Student: The target is the phosphocarrier protein HPr from Eubacteriales: MTIERQVKLEKLTQVCDFVNLASKYSCDVKVKSNDHVVDGKSILGILTLSLWKPVTVSASGEDAEEFVAQLEPFRPQ

The starting binder is an antibody Fv, numbered sequentially along each chain: VH: EVQLQESGPGLVKPSQSLSLTCTVTGYSFTSLDFFNWLRQLPGNKLEWMGYITSDGLTMYNPSLKRRISITRDTSKNQFFLQLNSVTTEDTATYYCARYVVRGGDYEVYWGQGTSVTVSS VL: DIQMTQTTSSLSASLGDRVTISCRASQDISNYLNWYQQKPDGTVKLLIYYASNLYSGVPSRFSGSGSGTDYSLTISNLDQDDIATYFCQQTFSEPLTFGGGTKLEIK

Predicted structure:
Amino acid sequence: MTIERQVKLEKLTQVCDFVNLASKYSCDVKVKSNDHVVDGKSILGILTLSLWKPVTVSASGEDAEEFVAQLEPFRPQ
Amino acid sequence: EVQLQESGPGLVKPSQSLSLTCTVTGYSFTSLDFFNWLRQLPGNKLEWMGYITSDGLTMYNPSLKRRISITRDTSKNQFFLQLNSVTTEDTATYYCARYVVRGGDYEVYWGQGTSVTVSS
Amino acid sequence: DIQMTQTTSSLSASLGDRVTISCRASQDISNYLNWYQQKPDGTVKLLIYYASNLYSGVPSRFSGSGSGTDYSLTISNLDQDDIATYFCQQTFSEPLTFGGGTKLEIK
Repeated sequence: MTIERQVKLEKLTQVCDFVNLASKYSCDVKVKSNDHVVDGKSILGILTLSLWKPVTVSASGEDAEEFVAQLEPFRPQ
Repeated sequence: EVQLQESGPGLVKPSQSLSLTCTVTGYSFTSLDFFNWLRQLPGNKLEWMGYITSDGLTMYNPSLKRRISITRDTSKNQFFLQLNSVTTEDTATYYCARYVVRGGDYEVYWGQGTSVTVSS
Repeated sequence: DIQMTQTTSSLSASLGDRVTISCRASQDISNYLNWYQQKPDGTVKLLIYYASNLYSGVPSRFSGSGSGTDYSLTISNLDQDDIATYFCQQTFSEPLTFGGGTKLEIK
């Protein structure tokens, strides 16, 4: 089962916090903006995206629901 | 034009530390620079060792465990490699490289490489 | 870690030929693949980024293709200056791994 959420990753600190969080889970985490998809556990990958607007996080795997439940700090306002 | 140049000793004794400097010229100040160290081992084997970003965030290849340290001196446009407890298996040509993400563009600049031999 | 495989380690061809060099990733890398040229003197230059984008200043006889796990570099109209070793590198996920290289010789 794949779960998608919008997140805001405009600052480097938010990217670092997101990657640290995602790396604690075994689920496959992807982040996409426009037509580009990157590994959500990769700092280089995420920083190649256009981050001035919210991006889509896709999680799949056994702990995907637990991971997504932790995304409230990254919610767009 | 961006240029990178590696410098340091060409010979290091086993169990000592390898220290190299990368000097960057023609540098454009962006927040999305990744300053990499790489090496080419015998048999054409290229290995990414790690990077430091322009904001000081580091990422290292797990294969180098806790032996590697990458640091920078922004006032001199330099970044540094330290590899501790070297063995003959660390004999390689070492490269520095700058990866830049800028406004949808992707730029890569490699240094010329410097040969390092680990031998008694 | 993502393994990158170039099954052909050495390739011999004639001036004017067209050659294709293959690179396979152990998992989907979403076109985050670079091709590099390493000249005999050790200098390394980027040819192709994001699987198919020609880097600025690179001759149009170089082209990249592929998606998912399978990628290729094509060199048309081989020139003496193309004597080099060609490497793929994935930039999808750290560690940023390379293929084993394909050495191109002109006979």

What does the site look like?

Tutor: Every structure and binding effect here is predicted, not measured. The heavy chain meets a greasy patch that includes target Leu12, Ile43, Leu44 and Leu47. The light chain shares Leu44 and reaches target Ser42 and a strand running from His36 to Asp39.

Student: The first trial changes light-chain Leu96, which rests against target Leu44, to Phe. Is that worth pursuing for binding?

Tutor: No, it is predicted to bind worse. The variant has no reliable placement on the target, but a rigid ring may be too bulky beside Leu44.

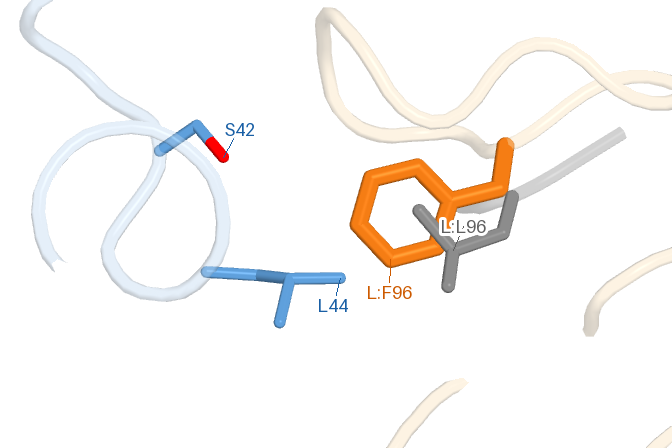
Light-chain Leu96 to Phe near target Ser42 and Leu44, with the old side chain gray, the new one orange and target residues blue. Here and below, any dashes link polar atoms that lie close in one sampled model; the text counts only contacts that most of the models share.

Student: Next come light-chain Ser30 to Phe, Phe92 to Arg and Leu96 to Lys. Ser30 grazes target Val37, Phe92 covers Val38 and Asp39, and Leu96 meets Leu44. Do these disrupt association?

Tutor: Yes, predicted association suffers, and the new contacts are uncertain. Burying a charge against target Leu44 could be costly, though no change is isolated.

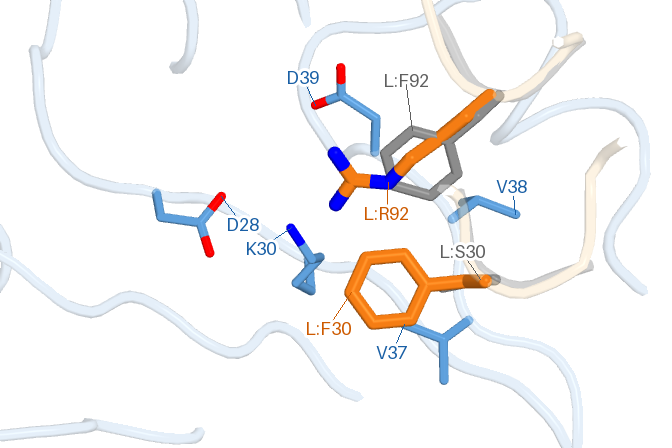
Light-chain Phe92 to Arg and Ser30 to Phe, overlaid on the earlier pose, near target Asp28, Lys30, Val37, Val38 and Asp39.

Student: Heavy-chain Tyr51 only brushes target Ile43 and Leu44. Does changing it to Leu improve or worsen binding?

Tutor: It worsens predicted binding and leaves the docking unclear. Such light contact hardly explains that; perhaps the ring supports the neighboring binder loops.

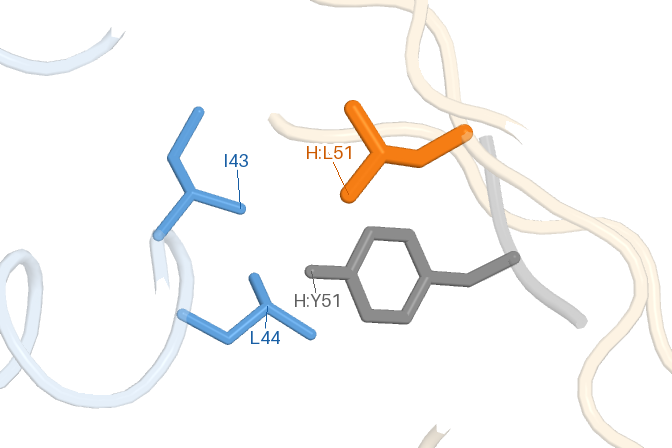
Heavy-chain Tyr51 to Leu near target Ile43 and Leu44.

Student: Would light-chain Leu96 to Pro, at the contact with target Leu44, help or hurt?

Tutor: Hurt, the prediction says, with no dependable arrangement emerging. Proline reaches less far and constrains the backbone. Together with Phe, it suggests that leucine's shape matters as well as its greasiness.

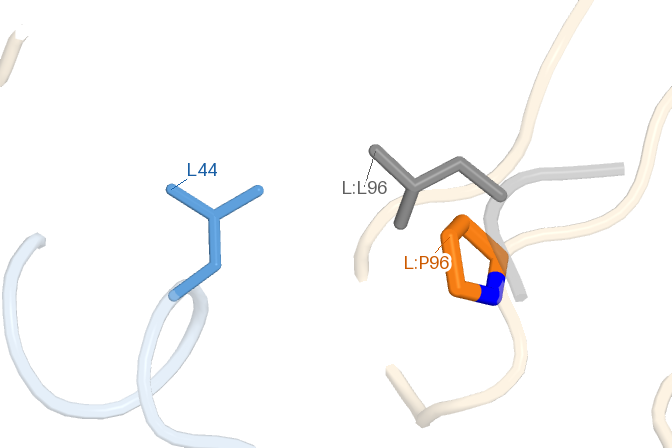
Light-chain Leu96 to Pro near target Leu44.

Student: Now take heavy-chain Tyr51 to Asn and Asp55 to Asn, with light-chain Ser93 to Gly. Tyr51 skims target Ile43 and Leu44, Asp55 touches Leu12, and Ser93 hydrogen-bonds to Asp39. Is this worth pursuing?

Tutor: No, it is expected to bind worse, and its placement is uncertain. Glycine has no hydroxyl to offer target Asp39, but any of the changes could be responsible.

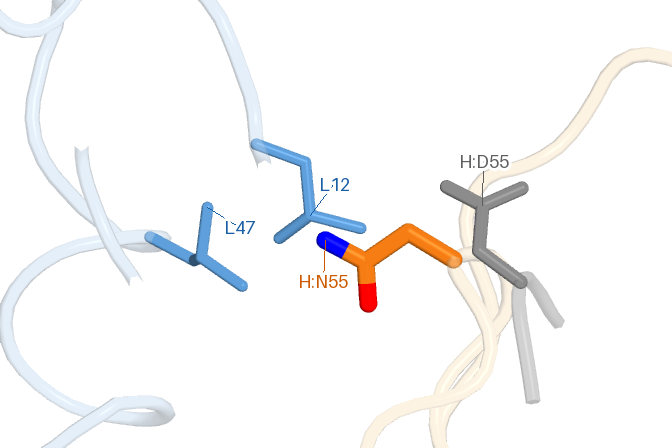
Heavy-chain Asp55 to Asn, overlaid on the earlier pose, near target Leu12 and Leu47.

Student: Light-chain Glu94 hydrogen-bonds to target Ser42 and the Leu44 backbone. Does Glu94 to Asp disrupt association?

Tutor: Yes, modelled association is disrupted, with no trustworthy geometry. Asp keeps the charge but is one carbon shorter, so it probably struggles to reach those partners.

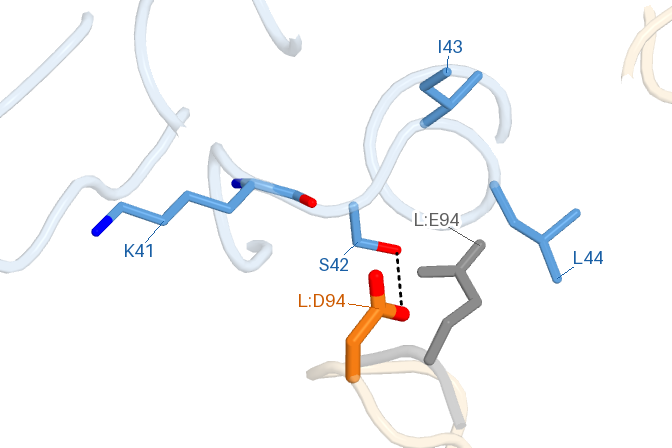
Light-chain Glu94 to Asp near target Lys41, Ser42, Ile43 and Leu44.

Student: Heavy-chain Phe34 lies against target Leu44 and Leu47. Can you tell me whether Phe34 to Tyr improves or worsens binding?

Tutor: It worsens computed binding. The contacts are unresolved, but the added hydroxyl may be buried among leucines without a hydrogen-bond partner.

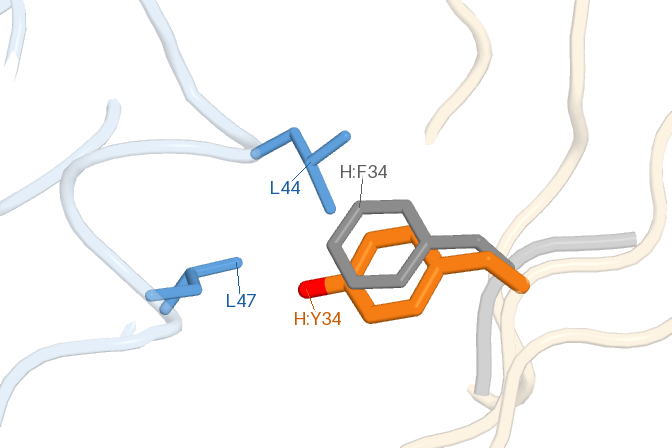
Heavy-chain Phe34 to Tyr, overlaid on the earlier pose, near target Leu44 and Leu47.

Student: Consider heavy-chain Tyr51 to Ile and Leu57 to Ile, plus light-chain Phe92 to Tyr. Tyr51 grazes target Ile43 and Leu44, Leu57 meets Cys16 and Ile43, and Phe92 covers Val38 and Asp39. Would these help or hurt?

Tutor: They are predicted to hurt, and no clear binding mode appears. Losing Tyr51 is a plausible cause, since replacing it alone with Leu is also unfavorable.

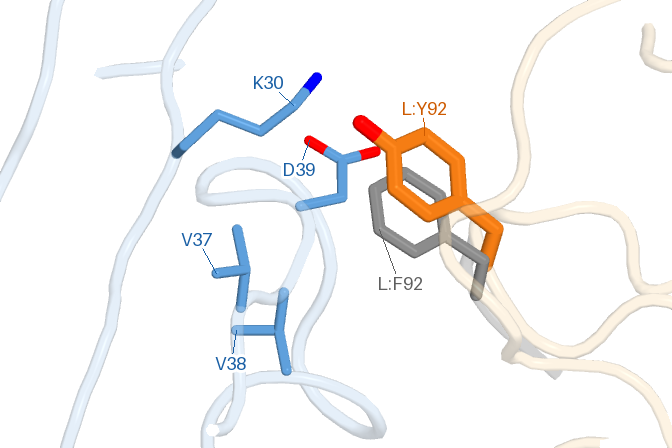
Light-chain Phe92 to Tyr, overlaid on the earlier pose, near target Lys30, Val37, Val38 and Asp39.

Student: Another trial combines heavy-chain Phe34 to Ile with light-chain Phe92 to Leu and Ser93 to Gln. The rings cover target Leu44, Leu47, Val38 and Asp39, and the serine bonds to Asp39. Is it worth pursuing?

Tutor: No, predicted binding is worse and the complex is poorly defined. Removing both rings may cost packing, though the effects cannot be separated. The starting design remains the best design so far.

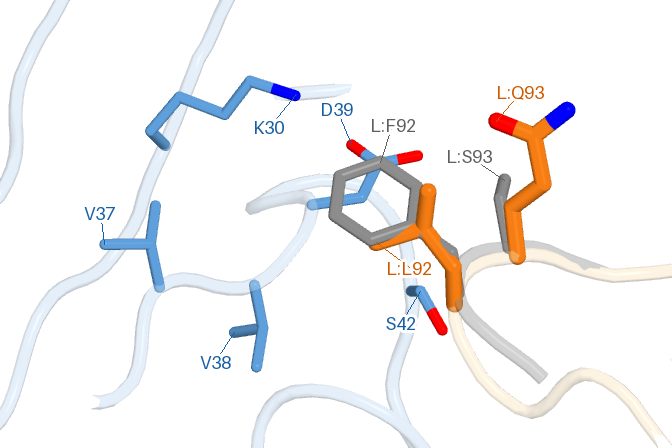
Light-chain Phe92 to Leu and Ser93 to Gln near target Lys30, Val37, Val38, Asp39 and Ser42.

Student: Does light-chain Phe92 to Tyr alone, over target Val38 and Asp39, disrupt association?

Tutor: No, it promotes predicted association. The ring keeps both contacts, and Tyr92 hydrogen-bonds to target Lys30, so this hydroxyl seems to suit its polar surroundings. The earlier setback with Tyr92 therefore probably involves the accompanying heavy-chain changes. Tyr92 is carried forward.

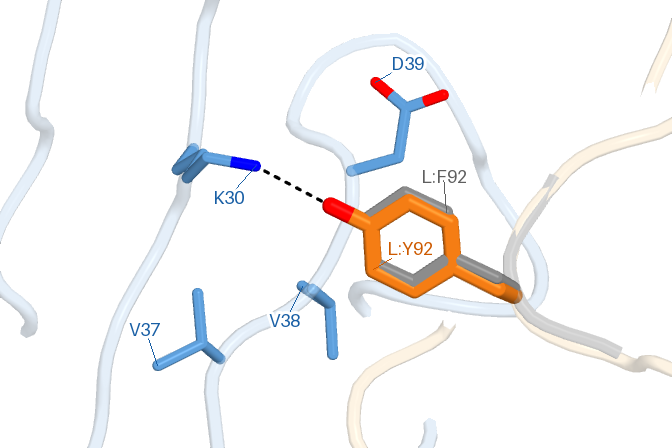
Light-chain Phe92 to Tyr near target Lys30, Val37, Val38 and Asp39.

Student: Next are heavy-chain Asp55 to Glu and Tyr106 to Leu, with light-chain Tyr32 to Asn. Asp55 touches target Leu12, Tyr106 brushes Leu44, and Tyr32 now lies against Val38 and Thr48, hydrogen-bonding to the latter. Does binding improve or worsen?

Tutor: Predicted binding improves greatly. Glu55 still touches target Leu12, Leu106 makes no lasting contact, and Asn32 hydrogen-bonds to the target Val37 backbone. Elsewhere in the light chain, Tyr50 also bonds to that backbone, Ser30 settles against Val37, and Asp28 forms a salt bridge with target Lys30.

A smaller, polar residue at position 32 may let the light chain fit more closely along the strand, but no single change can take the credit. All three are kept.

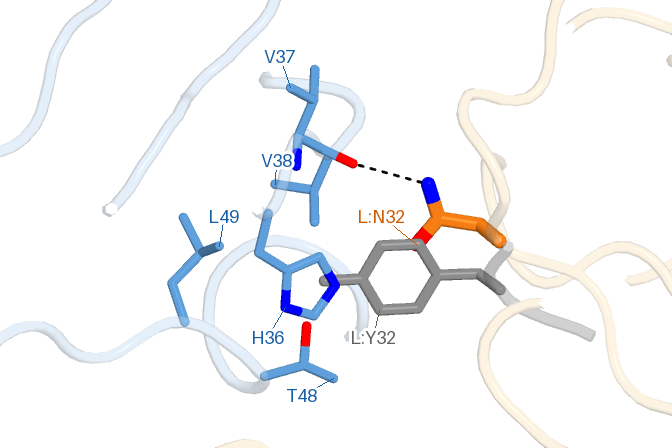
Light-chain Tyr32 to Asn near target His36, Val37, Val38, Thr48 and Leu49.

Student: Heavy-chain Thr53 has no consistent contact with the target. Would Thr53 to Phe help or hurt?

Tutor: Help, by prediction. Phe53 reaches target Leu12, Ile43 and Leu47, probably covering greasy surface that threonine is too short to bury. It joins the best design so far.

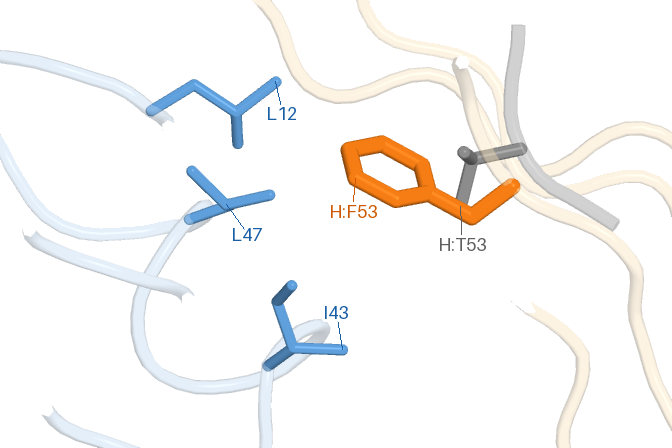
Heavy-chain Thr53 to Phe near target Leu12, Ile43 and Leu47.

Student: Heavy-chain Gly103 also lacks a stable target contact. Is Gly103 to Phe worth pursuing?

Tutor: Not for binding, which is predicted to stay about the same. The ring finds no steady partner. Light-chain Asp28 loses its salt bridge and Tyr50 its bonds to the target Asp35 and Val37 backbones, so the contacts don't explain the neutral result. Gly103 stays.

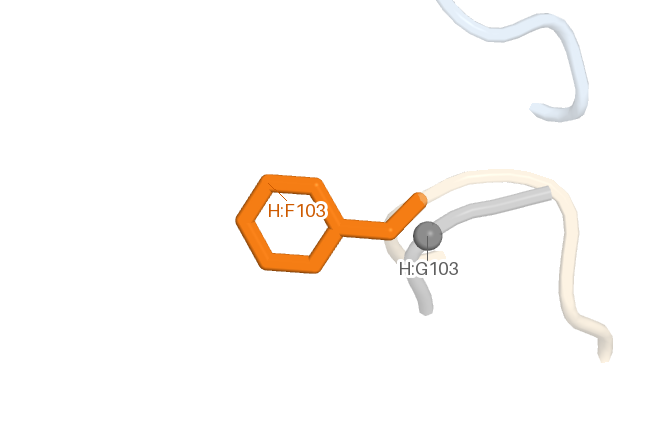
Heavy-chain Gly103 to Phe, with no target residue close enough to draw.

Student: Does heavy-chain Tyr51 to Ser, where the ring skims target Ile43 and Leu44, disrupt association?

Tutor: Yes, computed association weakens. Ser51 just grazes Leu44, and the binder shifts. Heavy-chain Leu32 gains target Lys11, Leu12 and Leu51, but heavy-chain Val101 leaves Leu47, and the light chain loses its Lys30 salt bridge and Asp35 backbone bond. Tyr51 may hold the binder's orientation, which fits every replacement tried, and it is retained.

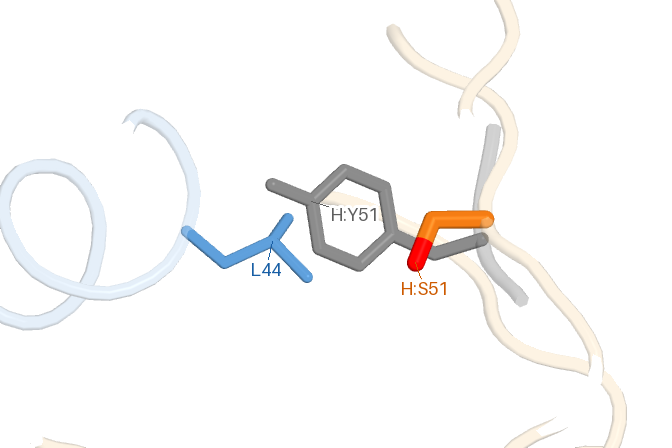
Heavy-chain Tyr51 to Ser near target Leu44, with the old binder overlaid on the new pose.

Student: What about heavy-chain Leu32 to Gly, with light-chain Asn32 to Leu and Tyr92 to Phe? Leu32 meets target Leu47, Asn32 bonds to the Val37 backbone, and Tyr92 covers Val38 and Asp39. Would these help or hurt?

Tutor: They are expected to hurt. Gly32 merely brushes target Leu12, and the new light-chain Leu32 skims Val38, Gly45 and Thr48 without the backbone bond. Phe92 keeps its packing. Light-chain Ser93 and Glu94 gain packing, but light-chain Asp28, Ser30 and Tyr50 lose their links to target Lys30, Val37 and Asp35, respectively. A looser hold on both strand and patch is plausible, though the changes are not separated. None is kept.

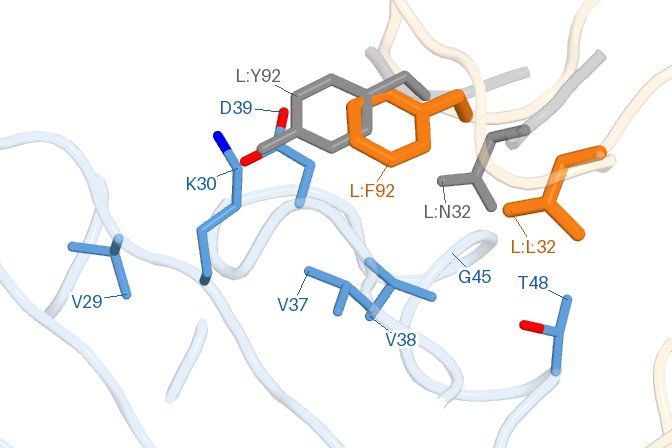
Light-chain Tyr92 to Phe and Asn32 to Leu near target Lys30, Val37, Val38, Asp39, Gly45 and Thr48.

Student: Which design is best overall?

Tutor: The one with heavy-chain Thr53 to Phe, Asp55 to Glu and Tyr106 to Leu, plus light-chain Tyr32 to Asn and Phe92 to Tyr. It is predicted to bind far better than the start, with moderate confidence in its interface.

Its sequence is: VH: EVQLQESGPGLVKPSQSLSLTCTVTGYSFTSLDFFNWLRQLPGNKLEWMGYIFSEGLTMYNPSLKRRISITRDTSKNQFFLQLNSVTTEDTATYYCARYVVRGGDLEVYWGQGTSVTVSS VL: DIQMTQTTSSLSASLGDRVTISCRASQDISNNLNWYQQKPDGTVKLLIYYASNLYSGVPSRFSGSGSGTDYSLTISNLDQDDIATYFCQQTYSEPLTFGGGTKLEIK

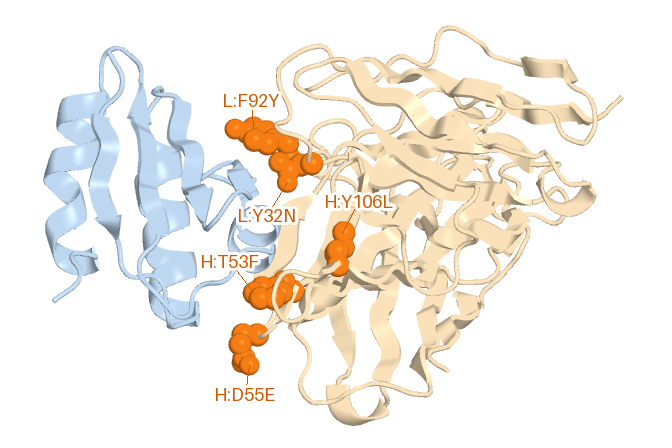
The final complex, with the target pale blue, the binder pale orange and side chains that differ from the start as orange spheres.

Student: What does this target want from a binder?

Tutor: The predictions favor nonpolar side chains over its helical patch: heavy-chain Leu32, Phe34, Phe53 and Val101, and light-chain Leu96.

Along the strands and nearby loops, they favor polar light-chain partners: Asn32 and Tyr50 for the target backbone, Asp28 for Lys30, Ser93 for Asp39 and the long Glu94 for Ser42. Light-chain Tyr92 covers target Val38 and Asp39, although its Lys30 bond does not persist in the final design.

They disfavor adding a hydroxyl to heavy-chain Phe34, shortening light-chain Glu94, reshaping light-chain Leu96, or replacing heavy-chain Tyr51 with something smaller, however slight its contact looks.